Reshaping a nanobody against a DUF3006 domain

A lone cysteine lies on a strand of the target, a DUF3006 domain-containing protein from a Gemmatimonadota bacterium. Around it, the site combines strands and loops rich in small or nonpolar residues with a helical stretch bearing lysine and arginine. The binder was a 126-residue nanobody, numbered here sequentially rather than by an antibody scheme. All structures and outcomes were computed, with each edit judged by how a prediction rated the interface, and nothing was measured.

Target sequence: MKILREGDRGCALAPERGRVEIVYEYRTVELERPKATVSNVLVGVDTETGEVLAVPAQSTPKLKAAREAKKRR

Starting nanobody: DVQLVESGGGLVQAGGSLRVSCAASGRTFDDYLIGWFRQAPGKEREFVAAISWSGGSTYYADSVKGRFTISRDSAKNTVYLQMNSLKPEDTAVYYCAAQFEVRGPVIVENEDFYYWGQGTQVTVSS

Backbone model:
Amino acid sequence: MKILREGDRGCALAPERGRVEIVYEYRTVELERPKATVSNVLVGVDTETGEVLAVPAQSTPKLKAAREAKKRR
Amino acid sequence: DVQLVESGGGLVQAGGSLRVSCAASGRTFDDYLIGWFRQAPGKEREFVAAISWSGGSTYYADSVKGRFTISRDSAKNTVYLQMNSLKPEDTAVYYCAAQFEVRGPVIVENEDFYYWGQGTQVTVSS
């Protein structure tokens, strides 16, 4: 499994635009269920719009941990 | 943790239909976008379809659009892929995969899916 780093590039499938290029960047992510804010998450960002389009598998453990911590409160 | 188990694969004639299923054991599919990928011998694994948890949004690869339908039964913790008008080119091992859903449904390649099932074989004869 490739380890992704800031600046790496990939492809995503955007709803109405089809295949688009993404770049991996660190961003703050907002979770909804339960609500939580998680800083410094590596995510895939649409190179054209700047929107977060993807969460790579390597970032999943950090998001899972944040969700579990919020549920205990 | 989520464990994904595919079922429903088999042998079918071209032009036929088949439905494959992806069930989660342990925890529910809550907070996960569920996708189907497939891999034919000697080829790279490719995206087929996905469904979001939050809005029922669906996504399809161009090669299957109009022929395949992805759906979800939340009560059974199961995602279905209905495959119609099957072609020999659809022959592959079909994998179910899950991605943590944080913003709504956007699909990227293999690197974005954390959980993977073991696959179910679909064979389409001419």

Each trial edited the best design so far, called the template, and was compared with it.

The first trial made Pro105Ala in CDR3, the nanobody's third binding loop. The starting design could not be placed on the target with confidence, so the proline had no reliable contacts. Predicted binding was greatly improved, and the variant became the template. Ala105 rested against target Ala14 and Leu53. Proline restricts the backbone and lacks an amide hydrogen, so its removal may have let the loop take a shape that fitted the site.

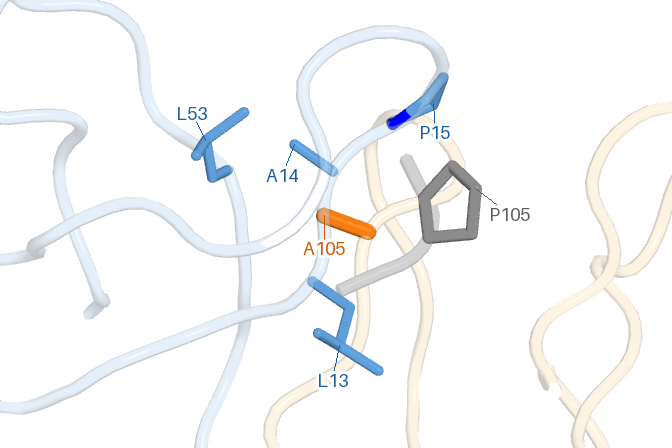
Pro105Ala near target Leu13, Ala14, Pro15 and Leu53, with the old binder laid onto the new pose, the old side chain gray, the new one orange and target residues blue. These views use one predicted model apiece and draw its polar contacts as dashes; the text goes by what most predictions agree on, which may be fewer bonds.

Next came Phe100Ile and Asn110Gln, both in CDR3. Phe100 lay against target Leu31, Leu63 and Arg67, while Asn110 only grazed target Lys2. The variant was predicted to bind much more weakly. Ile100 reached target Lys64 but lost Leu31, Gln110 found no lasting partner, and the nanobody shifted. A smaller, branched side chain may have filled the aromatic ring's space poorly, although the edits were not separated.

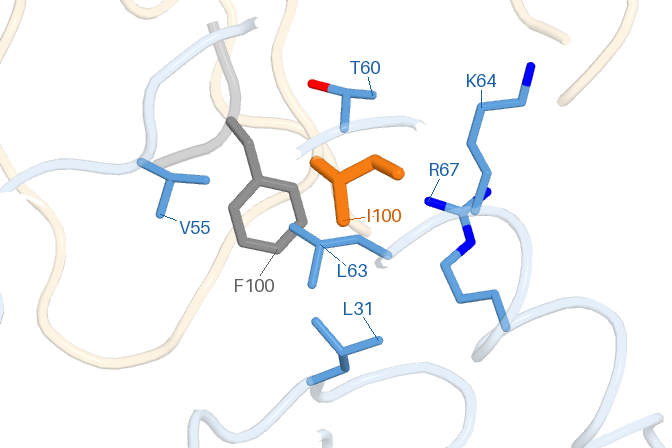
Phe100Ile among target Leu31, Leu63, Lys64 and Arg67.

The third trial combined Phe100Trp with Arg103Ser. The phenylalanine again started against target Leu31, Leu63 and Arg67, and Arg103 brushed Pro15 and the Glu51 to Leu53 stretch. Predicted binding improved, and both edits entered the template. Trp100 kept the old partners and added target Val55 and Lys64, while Ser103 hydrogen-bonded to the backbone of target Leu53. The broad indole ring plausibly covered more nonpolar surface, including the carbon stems of lysine and arginine, but the serine may have contributed too.

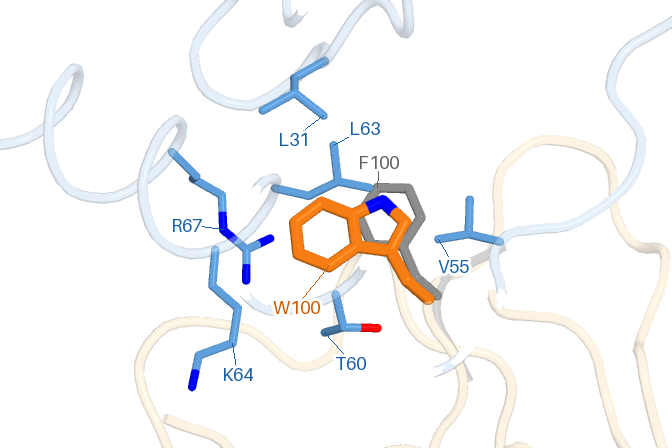
Phe100Trp among target Leu31, Val55, Leu63, Lys64 and Arg67.

Phe113Tyr added a hydroxyl to a CDR3 ring that had only faint contact with target Met1 and Ala57. Predicted binding was sharply reduced. Tyr113 still skimmed Ala57, but binder Asp31 lost its salt bridge to target Arg67, and binder Arg27 came close to that same positive charge. The ring's own contacts did not explain the result, which may reflect a change in how the loop was supported.

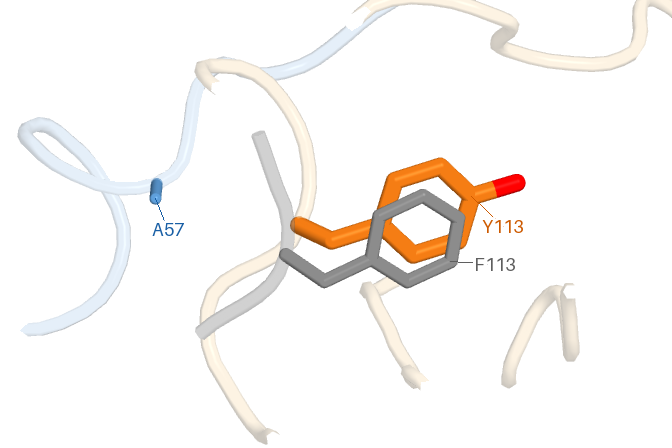
Phe113Tyr beside target Ala57.

Asn110Glu and Asp112Phe were then made together in CDR3. Asn110 sat at the fringe near target Lys2, whereas Asp112 touched target Pro56 and Ala57 and hydrogen-bonded to the Ala57 backbone. The pair reduced predicted binding by a wide margin. Glu110 had no steady partner. Phe112 met target Leu4, Tyr24 and Pro56 without the hydrogen bond, and binder Ile107 lost Tyr24 and Pro56, suggesting competition for one patch.

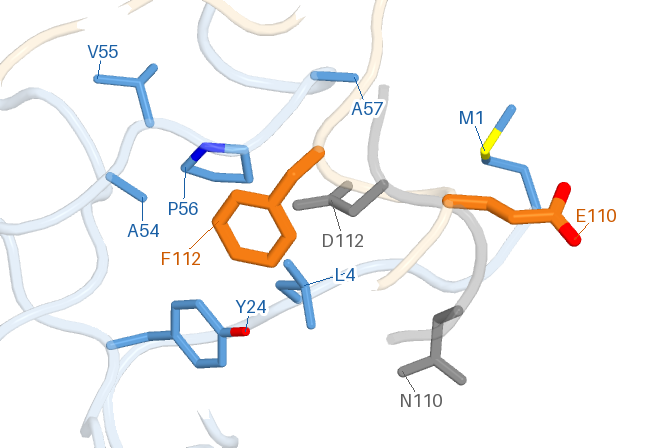
Asp112Phe and Asn110Glu, with target Leu4, Tyr24, Pro56 and Ala57.

The sixth trial paired Val106Ile with Asp112Glu, each adding one carbon. Val106 lay against target Leu13 and shared a backbone hydrogen bond with it, and Asp112 held target Pro56 and Ala57. This design was predicted to bind far more weakly. Both new residues kept most of those contacts, yet binder Glu109 lost its hold on target Gly10 and Cys11. Even conservative edits could apparently disturb the loop a few residues away.

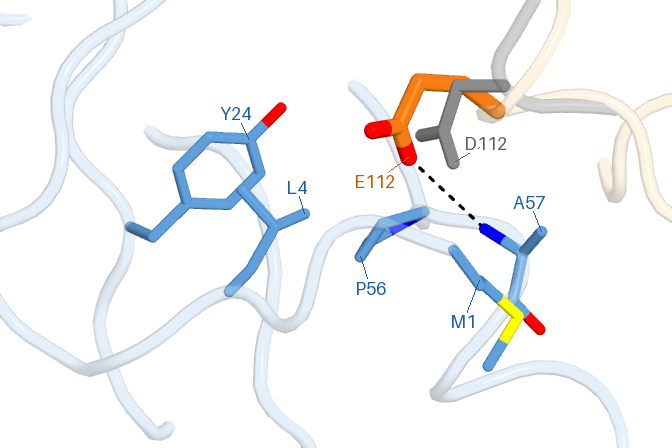
Asp112Glu near target Tyr24, Pro56 and Ala57.

Another trial joined Ile107Gly to Asp112Phe. Ile107 covered target Ile22, Tyr24, Ala54 and Pro56, next to the aspartate's contacts at Pro56 and Ala57. Predicted binding was essentially unchanged, and the template stayed. Phe112 took over the isoleucine's whole patch, while Gly107 made only light contacts. Binder Val108 gained a backbone hydrogen bond to target Cys11, but binder Tyr114 and Tyr115 no longer lay against target Lys64. Gains and losses seem to have balanced.

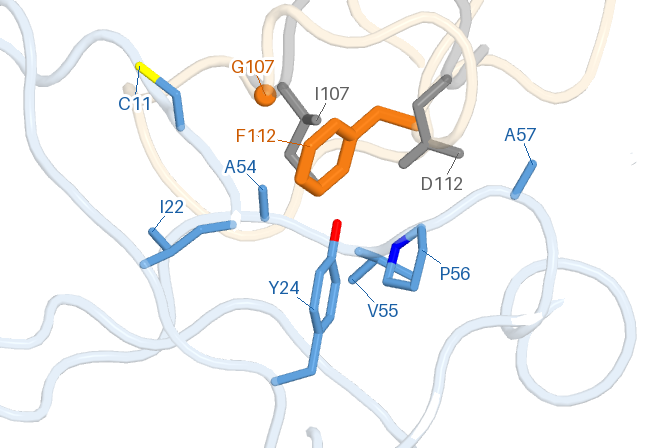
Asp112Phe and Ile107Gly, with target Cys11, Ile22, Tyr24, Ala54 and Pro56.

Ala105Pro restored the original proline, alongside Tyr114Phe near the end of CDR3. Ala105 had touched target Ala14 and Leu53, and Tyr114 target Ala57, Thr60, Pro61 and Lys64. Predicted binding was greatly reduced, and the model could no longer settle on a placement. This echoed the starting design and pointed to the proline, though the lost hydroxyl could also have mattered.

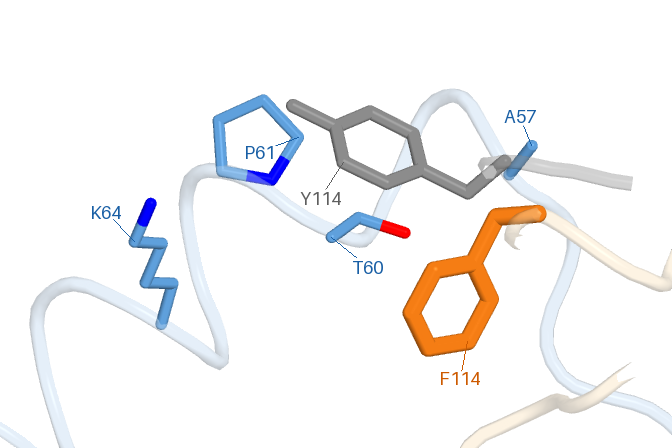
Tyr114Phe with target Ala57, Thr60, Pro61 and Lys64.

The ninth trial changed two peripheral residues, with Ser57Gly in CDR2 and Asn110Lys in CDR3. The serine had skimmed target Pro15, and the asparagine target Lys2. The result was predicted to bind much more weakly. Neither replacement made steady contact, and binder Asp112 lost its hydrogen bond to target Ala57. A lysine near Lys2 could be repelled and a glycine could loosen CDR2, but the contacts established neither explanation.

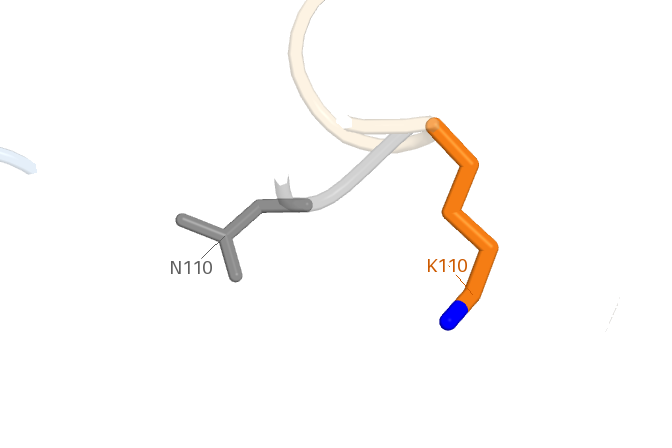
Asn110Lys, with the old binder laid onto the new pose and no target residue near enough to draw.

Val102Leu and Tyr115Ser followed, both in CDR3. Val102 sat against target Leu53, Ala54 and Val55, while Tyr115 both lay against and hydrogen-bonded to target Lys64. There was a large reduction in predicted binding. Leu102 lost Leu53, and Ser115 had no stable contact. Serine was probably too short to reach the lysine, and leucine may have fitted less snugly than valine.

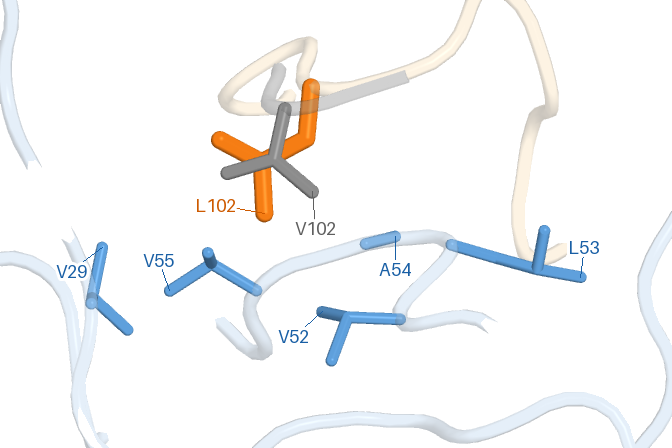
Val102Leu beside target Leu53, Ala54 and Val55.

Asp112Phe was then tried alone, replacing the residue that touched target Pro56 and bonded to the Ala57 backbone. Predicted binding was strongly reduced. The ring spread across target Leu4, Tyr24 and Ala54 to Pro56, and binder Ile107 again lost Tyr24 and Pro56. Since the same edit had been tolerated alongside Gly107, the glycine evidently compensated, perhaps by making room.

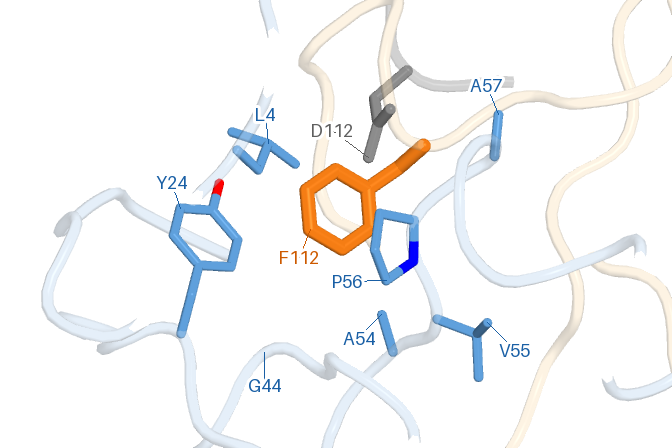
Asp112Phe among target Leu4, Tyr24, Ala54, Val55 and Pro56.

The twelfth trial made Tyr114Phe and Tyr115Leu. Tyr114 ran along target Ala57, Thr60, Pro61 and Lys64, and Tyr115 hydrogen-bonded to Lys64. Without these tyrosines the nanobody was predicted to bind far more weakly. Phe114 retained only Ala57 and Thr60, and Leu115 had no lasting contact. This partly charged helical surface may prefer rings with a polar tip to purely nonpolar side chains.

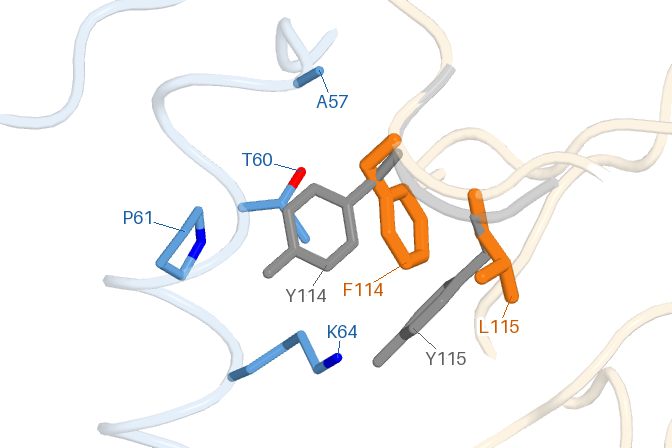
Tyr114Phe and Tyr115Leu by target Ala57, Thr60, Pro61 and Lys64.

Tyr59Phe in CDR2 was combined with Ile107Asp. Tyr59 touched target Leu13 and Ala14, and Ile107 occupied the patch of target Ile22, Tyr24, Ala54 and Pro56. Predicted binding was much reduced. Phe59 kept its partners and added Pro15, while Asp107 hydrogen-bonded to Tyr24 but lost Ile22 and Pro56. Placing a charge on this largely nonpolar patch may have cost more than one hydrogen bond returned, though neither edit was tested alone.

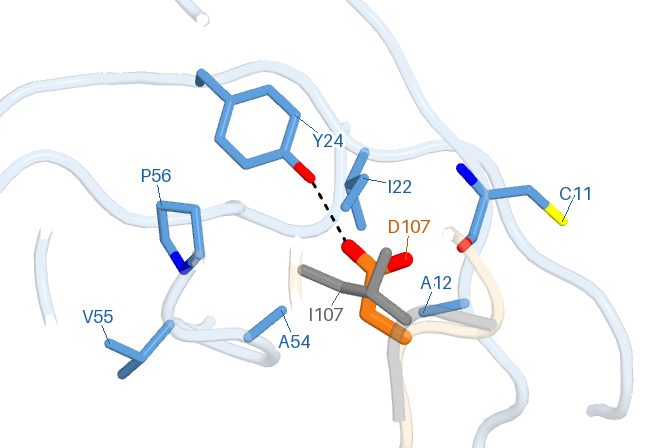
Ile107Asp near target Ile22, Tyr24, Ala54 and Pro56.

Asp30Gly in CDR1 came with Trp100Leu. Asp30 formed a salt bridge with target Arg33, and Trp100 spanned target Leu31, Val55, Leu63, Lys64 and Arg67. The variant was predicted to bind a great deal more weakly. Gly30 offered Arg33 only a backbone hydrogen bond, and Leu100 reached only Leu63. Both the lost charge pair and the shrunken nonpolar contact were plausible causes.

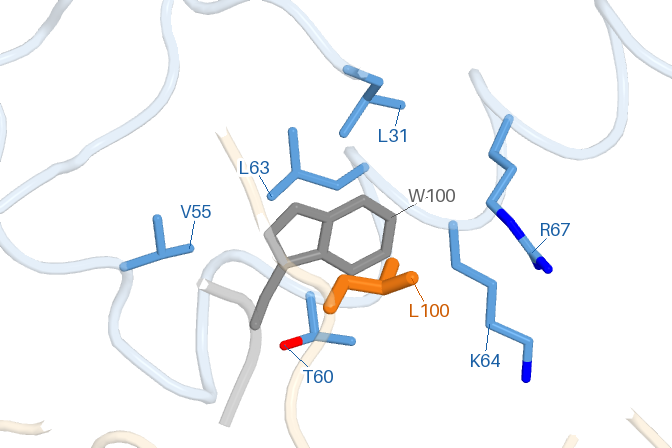
Trp100Leu among target Leu31, Val55, Leu63, Lys64 and Arg67.

The fifteenth trial made Asp112Ser alone, at the position contacting target Pro56 and the Ala57 backbone. Predicted binding was markedly reduced. Ser112 only brushed its neighbors and lost the hydrogen bond, while binder Glu109 let go of target Gly10 and Cys11. Being small and polar was apparently insufficient, and aspartate's particular reach and charge may have helped organize the loop.

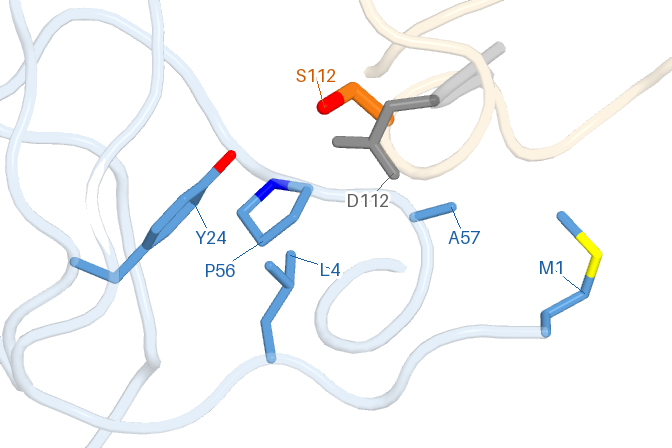
Asp112Ser near target Tyr24, Pro56 and Ala57.

Asp30Glu and Tyr115Met altered the binder's salt bridge to target Arg33 and its hydrogen bond to target Lys64, respectively. Together they greatly reduced predicted binding. Glu30 preserved the salt bridge, but Met115 found no steady partner. All three replacements of Tyr115 had now lost Lys64, which suggested that the tyrosine mattered, although each came with a second edit.

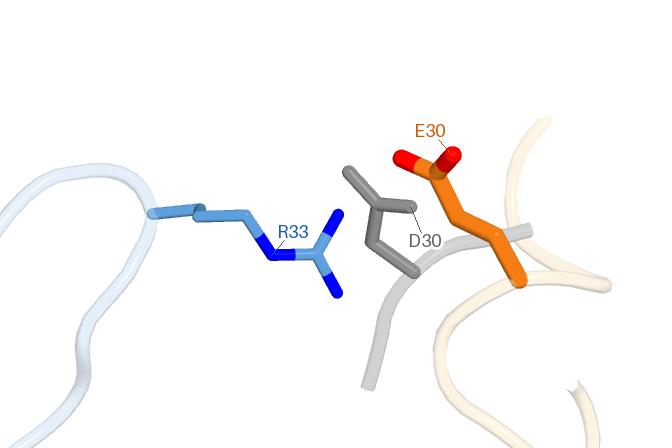
Asp30Glu with target Arg33.

Ile107Gly was next paired with Asn110Glu. The isoleucine covered target Ile22, Tyr24, Ala54 and Pro56, and the asparagine lay loosely by target Lys2. This design was predicted to bind more tightly and became the template. Gly107 touched the target only lightly and Glu110 had no steady contact, but binder Val108 gained side-chain contact and a backbone hydrogen bond with target Cys11, as in the earlier glycine variant. Glycine may have eased the loop against the strand, and glutamate may have suited the nearby positive charge. That Cys11 bond had also appeared in variants with reduced predicted binding, so it could not be the whole explanation.

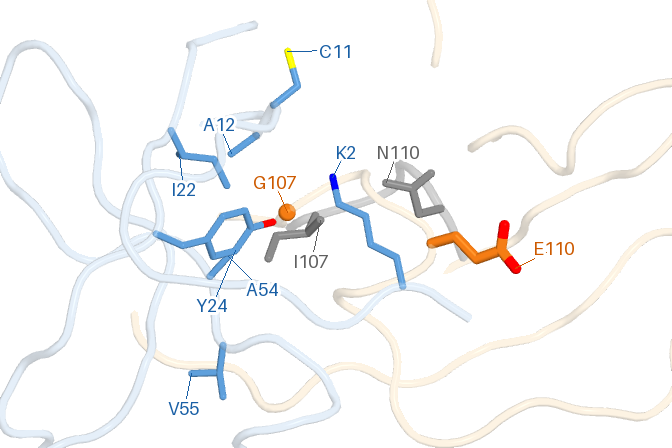
Ile107Gly and Asn110Glu, with target Lys2, Cys11, Ala12, Tyr24 and Ala54.

On this template, Trp100Val was made with Glu111Leu in CDR3. Trp100 still spanned target Leu31, Val55 and the helix around Leu63. Glu111 touched target Lys2 and Leu4 and shared a backbone hydrogen bond with Ala57. Predicted binding was heavily reduced. Val100 kept only Leu63, Leu111 retained the backbone bond but traded Lys2 and Leu4 for Pro56, and the pose moved. As with isoleucine and leucine, an aliphatic residue at position 100 seemed too small, though the lost acid may have added to the cost.

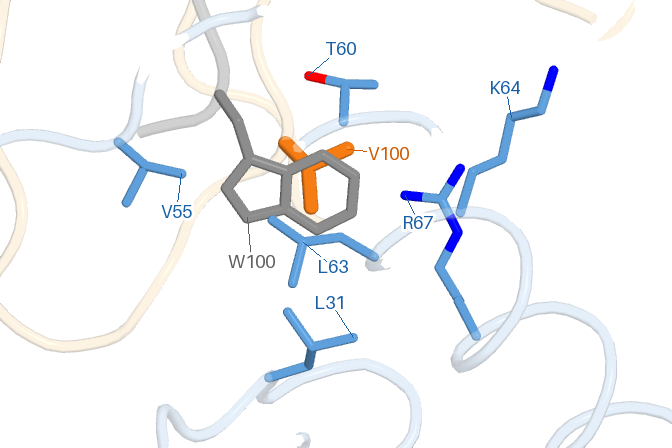
Trp100Val among target Leu31, Val55, Leu63, Lys64 and Arg67.

Gln99Phe and Glu109Met replaced two polar CDR3 residues. Gln99 lightly touched target Leu53 to Val55, while Glu109 lay against target Gly10 and hydrogen-bonded to the Cys11 backbone. The variant was predicted to bind far more weakly and had no dependable placement. With no new contacts to inspect, crowding by the ring and loss of the glutamate's bond remained conjectures.

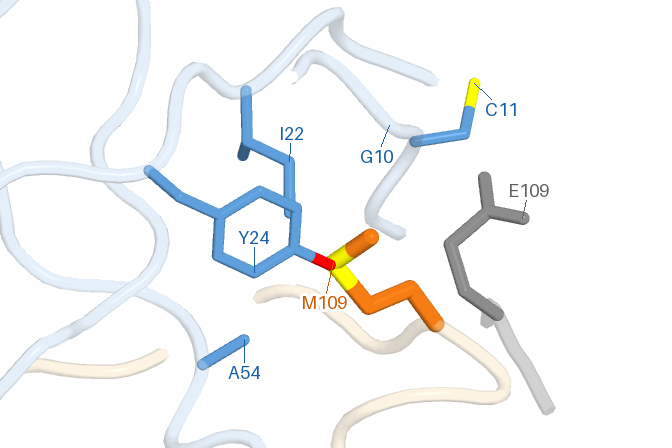
Glu109Met near target Gly10, Cys11 and Tyr24, with the variant laid onto the earlier design's pose.

The best design overall came from the seventeenth trial and carried Phe100Trp, Arg103Ser, Pro105Ala, Ile107Gly and Asn110Glu. It had a confidently modelled interface and was predicted to bind far more tightly than the start.

Final nanobody: DVQLVESGGGLVQAGGSLRVSCAASGRTFDDYLIGWFRQAPGKEREFVAAISWSGGSTYYADSVKGRFTISRDSAKNTVYLQMNSLKPEDTAVYYCAAQWEVSGAVGVEEEDFYYWGQGTQVTVSS

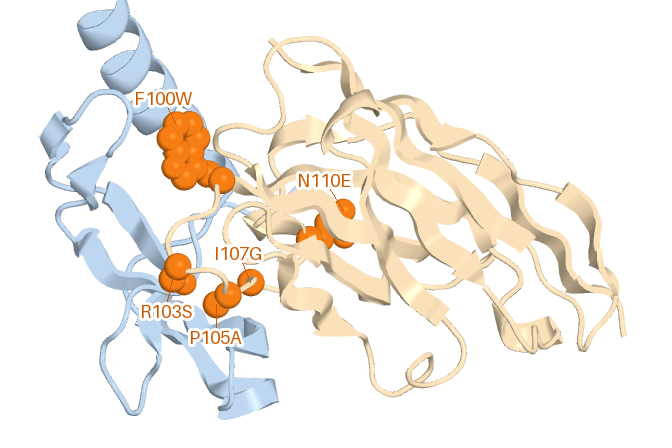
The final complex, with the target pale blue, the binder pale orange and side chains that differ from the start shown as orange spheres.

For this target, the predictions favor a CDR3 that follows the strand around the cysteine. Binder Val106 and Val108 paired their backbones with target Leu13 and Cys11, Glu109 added a hydrogen bond to Cys11, and Phe47 and Tyr59 helped cover Leu13. Alanine at binder position 105 had the clearest individual support, and glycine at 107 was favored in combination with Glu110. A large aromatic at 100, best of all tryptophan with Ser103, suited the surface between target Leu31, Val55 and the helix, with a compact Val102 alongside.

Around that core, the predictions favor acids and tyrosines. Binder Asp1, Asp30 and Asp31 formed salt bridges with target Lys64, Arg33 and Arg67, respectively, and Glu111 lay against target Lys2. Binder Asp112 ended up hydrogen-bonded to target Tyr24, while Tyr114 and Tyr115 held the helical stretch. The clearest things to avoid are proline at 105, tyrosine at 113, and serine or phenylalanine at 112 while Ile107 is present. Paired edits also argue, less directly, against smaller aliphatic residues at 100, aspartate at 107 and removal of Tyr115.